# Substitutions in a minibinder against a Streptococcus HNH endonuclease motif protein

The starting design was a helical minibinder of 77 residues, modelled against an HNH endonuclease signature motif containing protein from Streptococcus.

Target sequence: MKDATRQDLTNQFVESSFNGNLIKEYVKDVKLNTNRNIPNNQIEELKNTLRLREYEKISPVEVAKHRAEFNRLKNSLIDEWELKTGQTWPTYSEDVIGTNGNVVRKAGSKYDAHHIIENSYGGNNEWWNIHPARFPNEHQAGIHRAGSPARELFN

Starting binder: QLSYEDYYEMLKAQKPILEKEYKIALKKVGPGDPNVQDMKLLMDVIKEFLEYEGYPDEAKELLLAAKELMEKIKKNN

A model of the two together, with the target as the first chain:
């Protein structure tokens, strides 16, 4: 049962809520906007989860619960990400100043973690589903810019 | 209607009031109560929302979550 059950689950294609060509375009766009690679072992984990799980949009309150869980796990997930990818998670070299003049990200703090499968869809809190993205230029103005593959995919 | 700055100042002002209400409820019914859990989650959301000062697109989902939690807590009180 173990191997046959695993084989059946692996061979079962759960109908994806995401267009496969759009996902490929999105992953390329994430790499370009962050100027940071997503290595093959991370890509394989993303392919596996999309074969095994159907992702659906969740309510704002459920997103909040999911974010709270991520925040508890963040440091350990970043450590695992560094181990698995061979990369170093970047930190802010200078304070990021908000429009009201306050420091919104301190120099020395870690870049924000972008969930490749987004929090709004319950994207997994796993090392393979995070990617560093500088607030706000790589993330809000980059990955999430108007007309981006991310906006089309996770609308 | 209301701007991001309006919501920021409203939640900043509400935070200590909501913290007091949370502490009272926690003492009265304990941490396992679903309404107390929602109040705790609301506190987490407001804290995070206030950390996105000046970046309203990033904070939009947090604001929506805060509004929904406040409405849910009112209905269940």
């Amino acid at each position: 049962m173990k191997d046959a059950t695993r084989q059946d689950l692996t061979n079962q294609f759960v109908e994806s809520s995401f267009n496969g060509n759009l996902i490929k375009e999105y992953v390329k766009d994430v790499k370009l906007n962050t100027n940071r690679n997503i290595p093959n072992n991370q890509i394989e984990e993303l392919k596996n989860t999309l074969r095994l799980r159907e992702y659906e949009k969740i309510s704002p309150v459920e997103v909040a619960k999911h974010r709270a869980e991520f925040n508890r796990l963040k440091n350990s997930l970043i450590d695992e990400w560094e181990l698995k990818t061979g990369q170093t998670w970047p930190t802010y070299s200078e304070d990021v100043i908000g429009t009201n003049g306050n420091v919104v990200r301190k120099a020395g703090s870690k870049y924000d973690a972008h969930h490749i499968i987004e929090n709004s869809y319950g994207g997994n809190n796993e090392w393979w589903n995070i990617h560093p993205a500088r607030f706000p230029n790589e993330h809000q103005a980059g990955i999430h810019r108007a007309g981006s593959p991310a906006r089309e995919l996770f609308n | 209607q209301l701007s991001y700055e309006d919501y920021y100042e409203m939640l900043k002002a509400q935070k200590p009031i909501l913290e007091k209400e949370y502490k009272i409820a926690l003492k009265k019914v304990g941490p396992g109560d679903p309404n107390v859990q929602d109040m705790k989650l609301l506190m987490d959301v407001i804290k995070e929302f206030l950390e996105y000062e000046g970046y309203p697109d990033e904070a939009k989902e947090l604001l929506l979550a805060a509004k929904e939690l406040m409405e849910k807590i009112k209905k269940n009180n």

Binder helices 2 and 3 lay against the target helix bearing Pro60, Val61, Ala64 and Arg67, while the loop between them reached target Asn100, Asn102 and Pro136. All structures and outcomes were computed, with effects on binding inferred from predicted complexes rather than measured.

Each round made substitutions in the reference, the best design so far. Substituted residues are the binder's, and their contact partners are the target's.

## Round 1: Glu53 to Leu, Glu58 to His

Loop residue Glu53 had touched Asn100 and Val104 and hydrogen-bonded to Asn102; Glu58, in helix 3, had bonded to Gln140. The modelled interface was about as good as before, and the reference stayed. Leu53 only grazed Thr99 and Asn100, and His58 brushed Arg67, so the lost bonds seemed dispensable here.

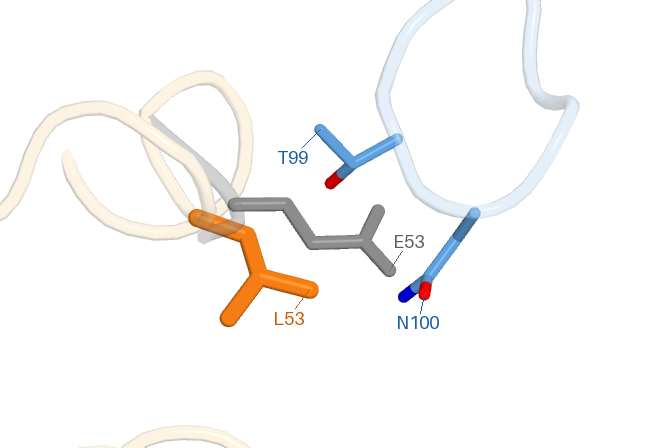
Glu53 to Leu near Thr99 and Asn100, with the old side chain gray, the new one orange and target residues blue. The close-ups each come from a single predicted structure, whose polar contacts are dashed; the discussion ignores those that don't recur across predictions.

## Round 2: Glu51 to Ala, Leu62 to His

Glu51, in helix 2, had skimmed Val104 and Arg105, and Leu62, in helix 3, had rested on Arg67. The variant outperformed in silico and became the reference. His62 kept that packing, and Ala51 formed a backbone hydrogen bond to Arg105, although binder Glu48 lost its salt bridge with Arg67. A smaller residue 51 may have let the backbone approach.

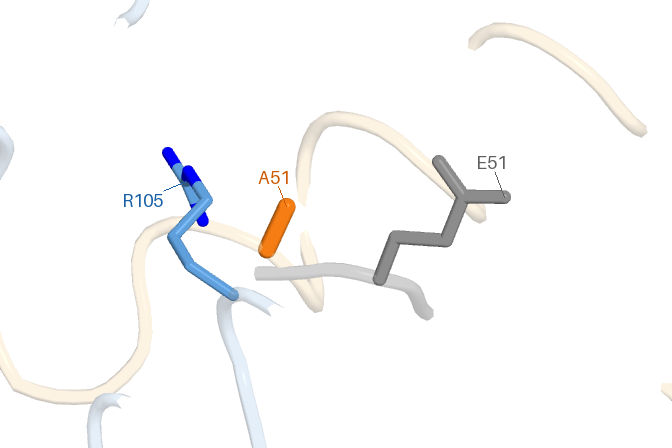
Glu51 to Ala beside Arg105.

## Round 3: Tyr8 to Phe, Lys72 to Arg

Tyr8, in helix 1, had hydrogen-bonded to Asn102; Lys72, in helix 3, had no stable partner. The modelled interface improved, and both substitutions were kept. Phe8 lost the bond, but binder Glu48 gained one to Asn71. Arg72 reached Val61, packing that perhaps outweighed the like charge of nearby Lys65.

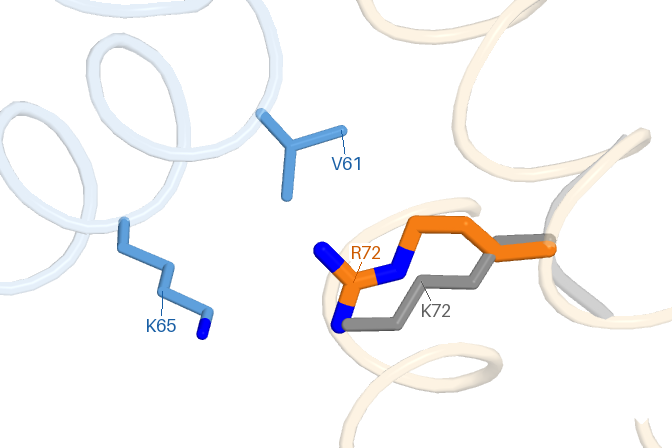
Lys72 to Arg near Val61 and Lys65, with the old binder overlaid on the new pose.

## Round 4: Leu41 to Ile, Glu68 to Lys

Leu41, in helix 2, had sat against Ala64 and Lys65, and Glu68, in helix 3, against Val61. This pair underperformed badly in silico. Both new residues kept the same partners, so the contacts did not explain the drop.

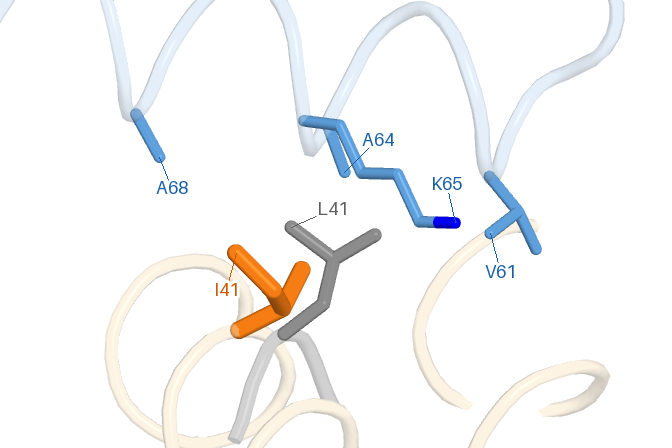
Leu41 to Ile among Val61, Ala64, Lys65 and Ala68.

## Round 5: Tyr7 to Val, Ala65 to Leu

Tyr7, in helix 1, had leaned on Phe154, and Ala65, in helix 3, on Pro60. The modelled interface deteriorated sharply. Val7 lost contact, while Leu65 met Pro60, Val63 and Ala64. Binder Leu41 left Ala64 and binder Leu64 left Pro60, suggesting that the added bulk wedged the helices away from the target.

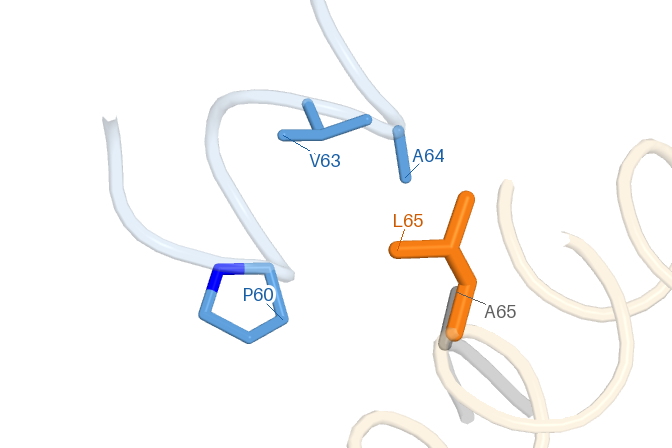
Ala65 to Leu against Pro60, Val63 and Ala64.

## Round 6: Tyr7 to Trp, Tyr52 to Phe

Tyr7 had contacted Phe154, and Tyr52, in helix 2, Phe135. In silico the variant matched the reference without replacing it. Both new rings kept their partners, so the hydroxyls were probably unnecessary. New contacts from binder Gln1 to Asn155 and binder Lys60 to Ser148 brought no evident advantage.

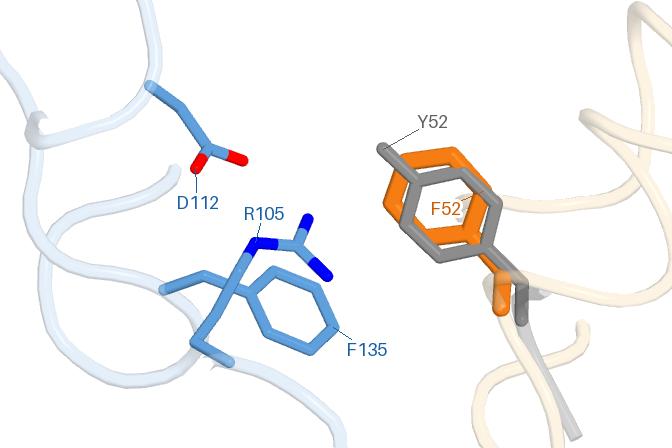
Tyr52 to Phe near Arg105, Asp112 and Phe135.

## Round 7: Leu41 to Glu, Leu69 to Met

Leu41 had covered Ala64 and Lys65, while Leu69, in helix 3, had touched Val61. The variant underperformed severely in silico. No reliable pose emerged, though burying a carboxylate against Ala64 would plausibly be costly.

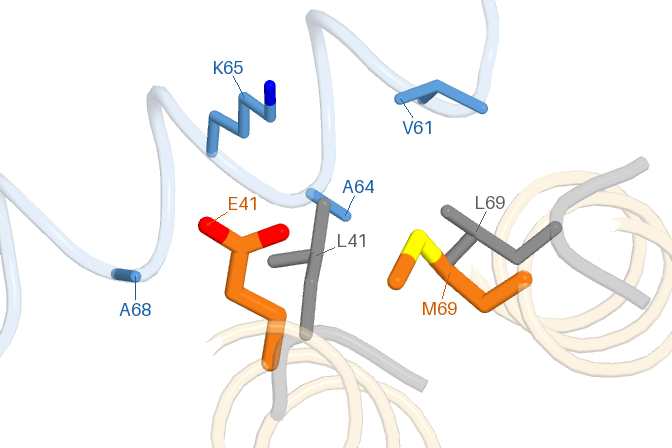
Leu41 to Glu and Leu69 to Met, with Val61, Ala64, Lys65 and Ala68.

## Round 8: Glu61 to Asp, Arg72 to Lys

In helix 3, Glu61 had packed against Val63 and formed a salt bridge with Arg67, and Arg72 had reached Val61. The modelled interface deteriorated. Asp61 merely brushed Pro60, Val63 and Ser120, and Lys72 had no lasting contact. Both replacements probably lacked the reach.

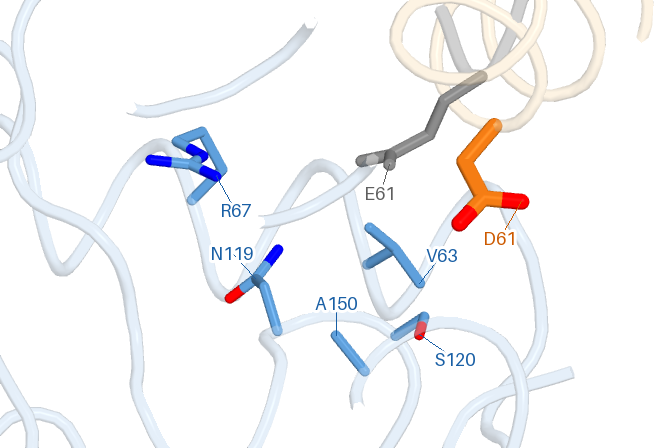
Glu61 to Asp near Val63, Arg67, Asn119, Ser120 and Ala150.

## Round 9: Tyr7 to Ser, Glu68 to Lys

Tyr7 had rested on Phe154, and Glu68 on Val61. Together the substitutions underperformed in silico. Ser7 lost the aromatic contact, a possible cause, while Lys68 stayed on Val61. The drop was milder than in round 4, casting suspicion on Ile41 there.

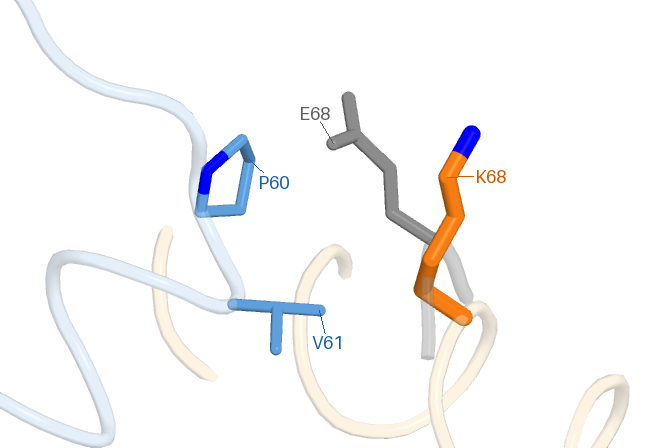
Glu68 to Lys beside Pro60 and Val61.

## Round 10: Asp6 to Glu, Glu58 to Asp

Asp6, in helix 1, had no regular partner, and Glu58 by then lay against Phe135. The modelled interface improved, making this the new reference. Glu6 remained free, whereas Asp58 packed against Gln140 and hydrogen-bonded to His144, so the shorter acid was the likelier contributor. Binder Lys12 also gained a bond to Asn102, while binder Glu48 lost its bond to Asn71.

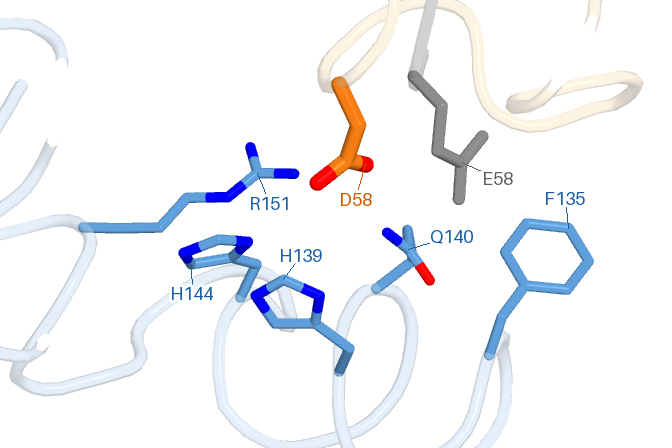
Glu58 to Asp among Phe135, His139, Gln140, His144 and Arg151.

## Round 11: Leu41 to Ile, Asp57 to Phe

Leu41 had contacted Ala64 and Lys65; Asp57, in helix 3, had formed a salt bridge with Arg151. A steep deterioration of the modelled interface followed. Phe57 touched Arg151 but could not pair with its charge. Ile41 kept its partners, though its branching near the backbone may have fitted poorly.

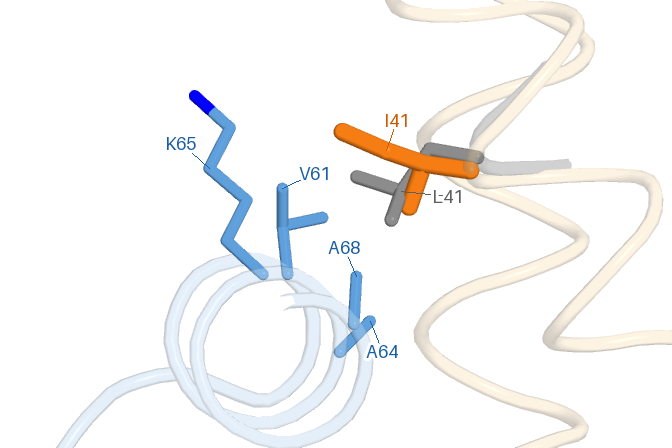
Leu41 to Ile facing Val61, Ala64, Lys65 and Ala68.

## Round 12: Phe8 to Ile, Asp44 to Gln

Phe8 had lightly touched Asn100 and Asn102, and Asp44, in helix 2, had grazed Ala68. The design underperformed in silico. Gln44 settled on Ala68, but Ile8 made no stable contact. Binder Lys12 and Glu53 lost their bonds to Asn102, which perhaps outweighed gains from binder Glu48 to Arg67 and Glu53 to Asn100.

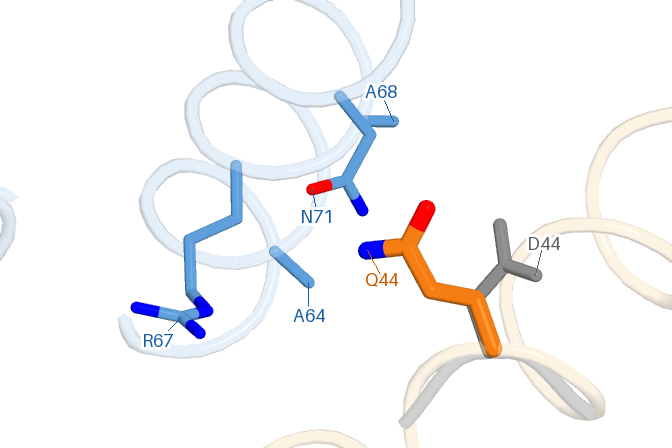
Asp44 to Gln near Ala64, Arg67, Ala68 and Asn71.

## Round 13: Phe8 to Tyr, Leu41 to Val

Phe8 had skirted Asn100 and Asn102, and Leu41 had lain on Ala64 and Lys65. The modelled interface deteriorated greatly. Tyr8 regained its bond to Asn102, and Val41 kept the same partners. The contacts offered no explanation, but valine shares isoleucine's branching and may likewise have fitted poorly.

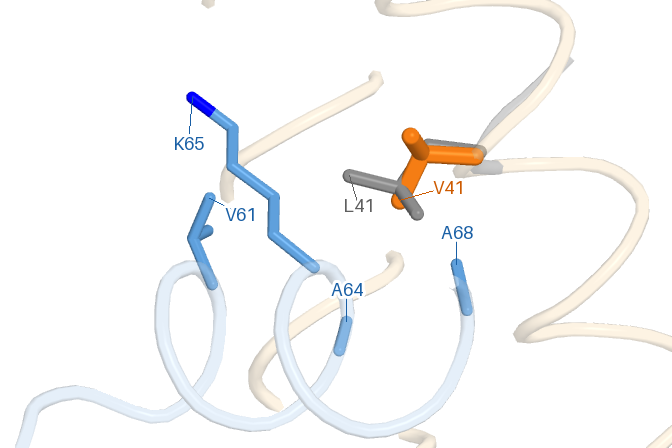
Leu41 to Val opposite Val61, Ala64, Lys65 and Ala68.

## Round 14: Leu41 to Arg, Ala65 to Gln

Leu41 had met Ala64 and Lys65, and Ala65 had met Pro60. In silico this variant underperformed by a wide margin. Its pose was too uncertain to assign contacts; large polar side chains probably suited neither close-packed site.

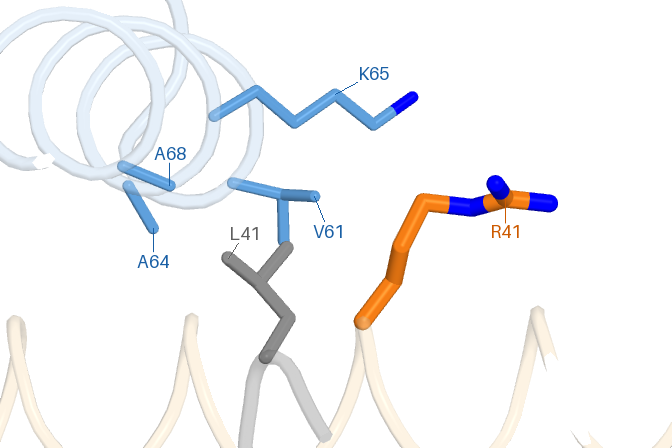
Leu41 to Arg, overlaid on the earlier pose, with Val61, Ala64, Lys65 and Ala68.

## Round 15: Gly54 to Thr, Asp58 to Leu

Loop residue Gly54 had just reached Thr99, while Asp58 had touched Gln140 and bonded to His144. The result was a large deterioration in the modelled interface. Thr54 packed against Thr99, and Leu58 kept its neighbours without the bond. Binder Lys12, Ala51 and Glu53 also lost hydrogen bonds, possibly because the loop needed glycine's flexibility.

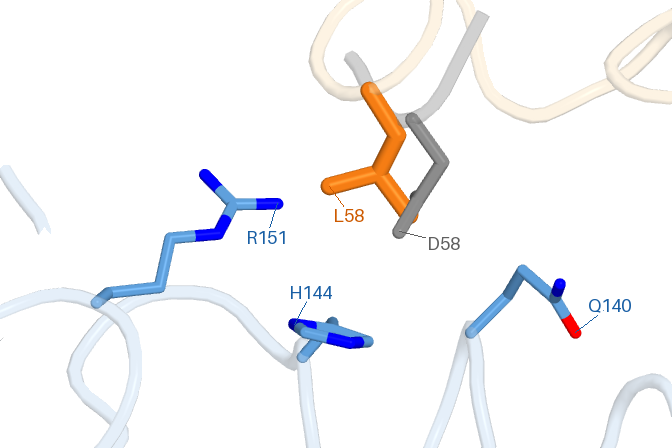
Asp58 to Leu near Gln140, His144 and Arg151.

## Round 16: Glu48 to Ala, Ala51 to Glu

In helix 2, Glu48 had packed against Arg67, and Ala51's backbone had bonded to Arg105. The pair underperformed heavily in silico. The pose shifted, with Ala48 only grazing Asn71 and binder Glu53 leaving Gly98 and Thr99. Glu51 retained the backbone bond, so lost Arg67 packing or extra bulk at 51 seemed likelier causes.

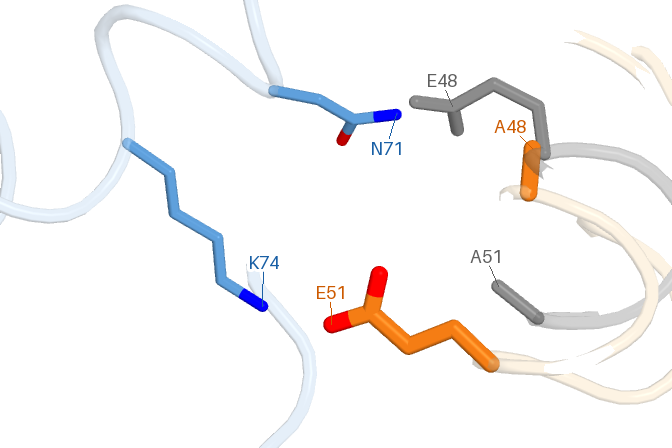
Ala51 to Glu and Glu48 to Ala, with Asn71 and Lys74, and the old binder overlaid on the new pose.

## Round 17: Tyr52 to Arg, Ala65 to Ser

Tyr52 had leaned on Phe135, and Ala65 on Pro60. The modelled interface deteriorated markedly. Neither replacement held a partner, and the binder moved, probably because polar groups suited these nonpolar rings poorly.

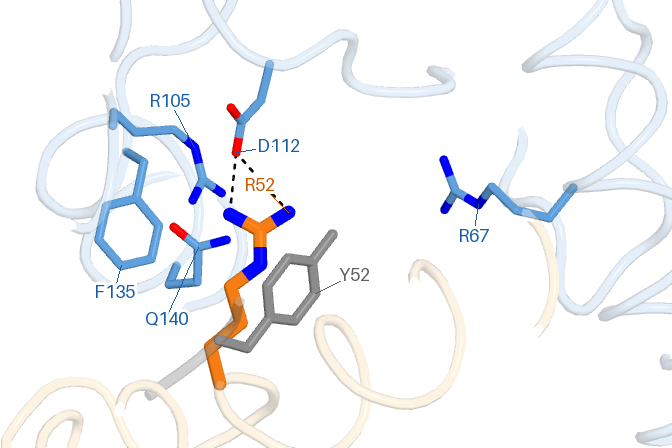
Tyr52 to Arg near Arg67, Arg105, Asp112, Phe135 and Gln140.

## Round 18: Ala51 to Phe, Tyr55 to Leu

Ala51 had bonded to Arg105, and loop residue Tyr55 had spanned Phe135, Pro136 and Gln140. The variant strongly underperformed in silico. In a shifted pose, Phe51 touched Arg105 without the backbone bond, and Leu55 scarcely reached Phe135. Crowding at 51 and lost coverage at 55 could both have contributed.

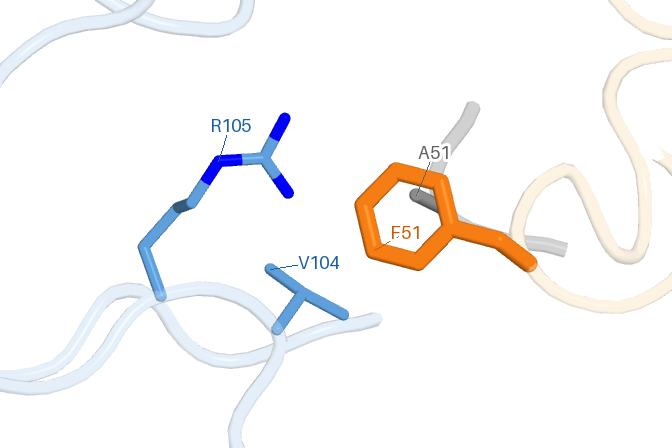
Ala51 to Phe beside Val104 and Arg105.

## Round 19: Tyr52 to Glu, Glu68 to Asp

Tyr52 had sat on Phe135, and Glu68 on Val61. Here the modelled interface deteriorated steeply. Asp68 stayed on Val61, but Glu52 only brushed Arg105 and Phe135, and binder Glu53 lost packing with Asn100 and Asn102. The missing aromatic ring was the likelier cause.

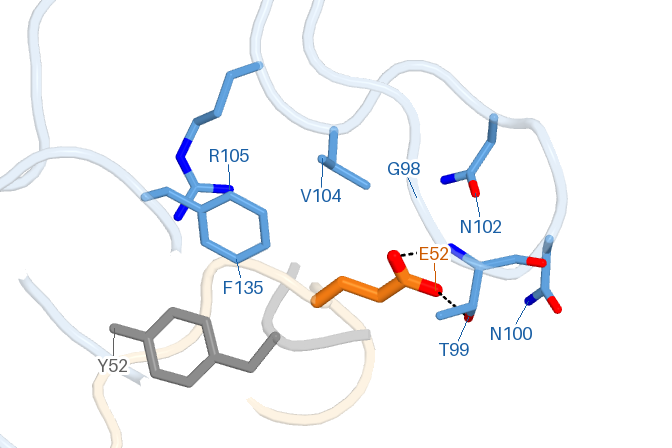
Tyr52 to Glu near Gly98, Thr99, Asn100, Asn102, Val104, Arg105 and Phe135.

## The final design and the target's preferences

The round 10 design was the best overall, far outperforming the start in silico with a confidently predicted interface. It carried Glu6, Phe8, Ala51, Asp58, His62 and Arg72.

Final binder: QLSYEEYFEMLKAQKPILEKEYKIALKKVGPGDPNVQDMKLLMDVIKEFLAYEGYPDDAKEHLLAAKELMERIKKNN

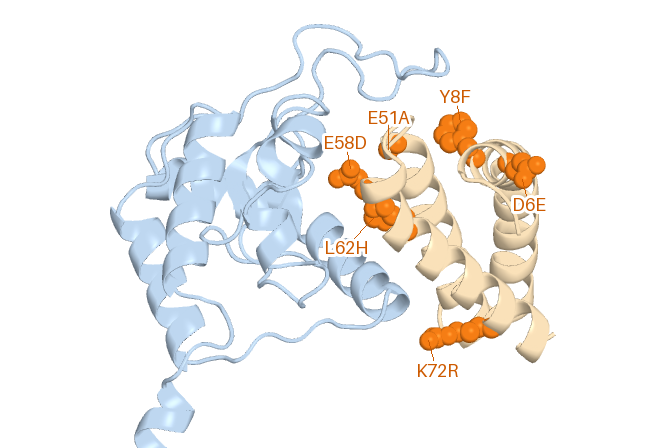
The final complex, target pale blue and binder pale orange, with side chains changed from the start as orange spheres.

Because substitutions came in pairs, preferences at single positions remained inferences. Along the target helix, the predictions favored binder Leu41 against Ala64 and Lys65, a small nonpolar Ala65 against Pro60, and long side chains at Glu61 and Arg72, reaching Val63 and Val61 respectively.

Around the binder loop, they favored a small Ala51 beside target Arg105, an aromatic residue at 52 against Phe135, a flexible Gly54, and Tyr55 across Phe135 and Pro136. Binder Asp57 and Asp58 supplied acidic partners for Arg151 and His144. Binder Glu53 bonded extensively to the target loop from Thr99 to Asn102, although an early variant tolerated leucine there.

The predictions argued against β-branched or charged residues at binder position 41, bulk at 51, larger or polar residues at 65, charge at 52, and hydrophobic replacements for the acids at 57 and 58.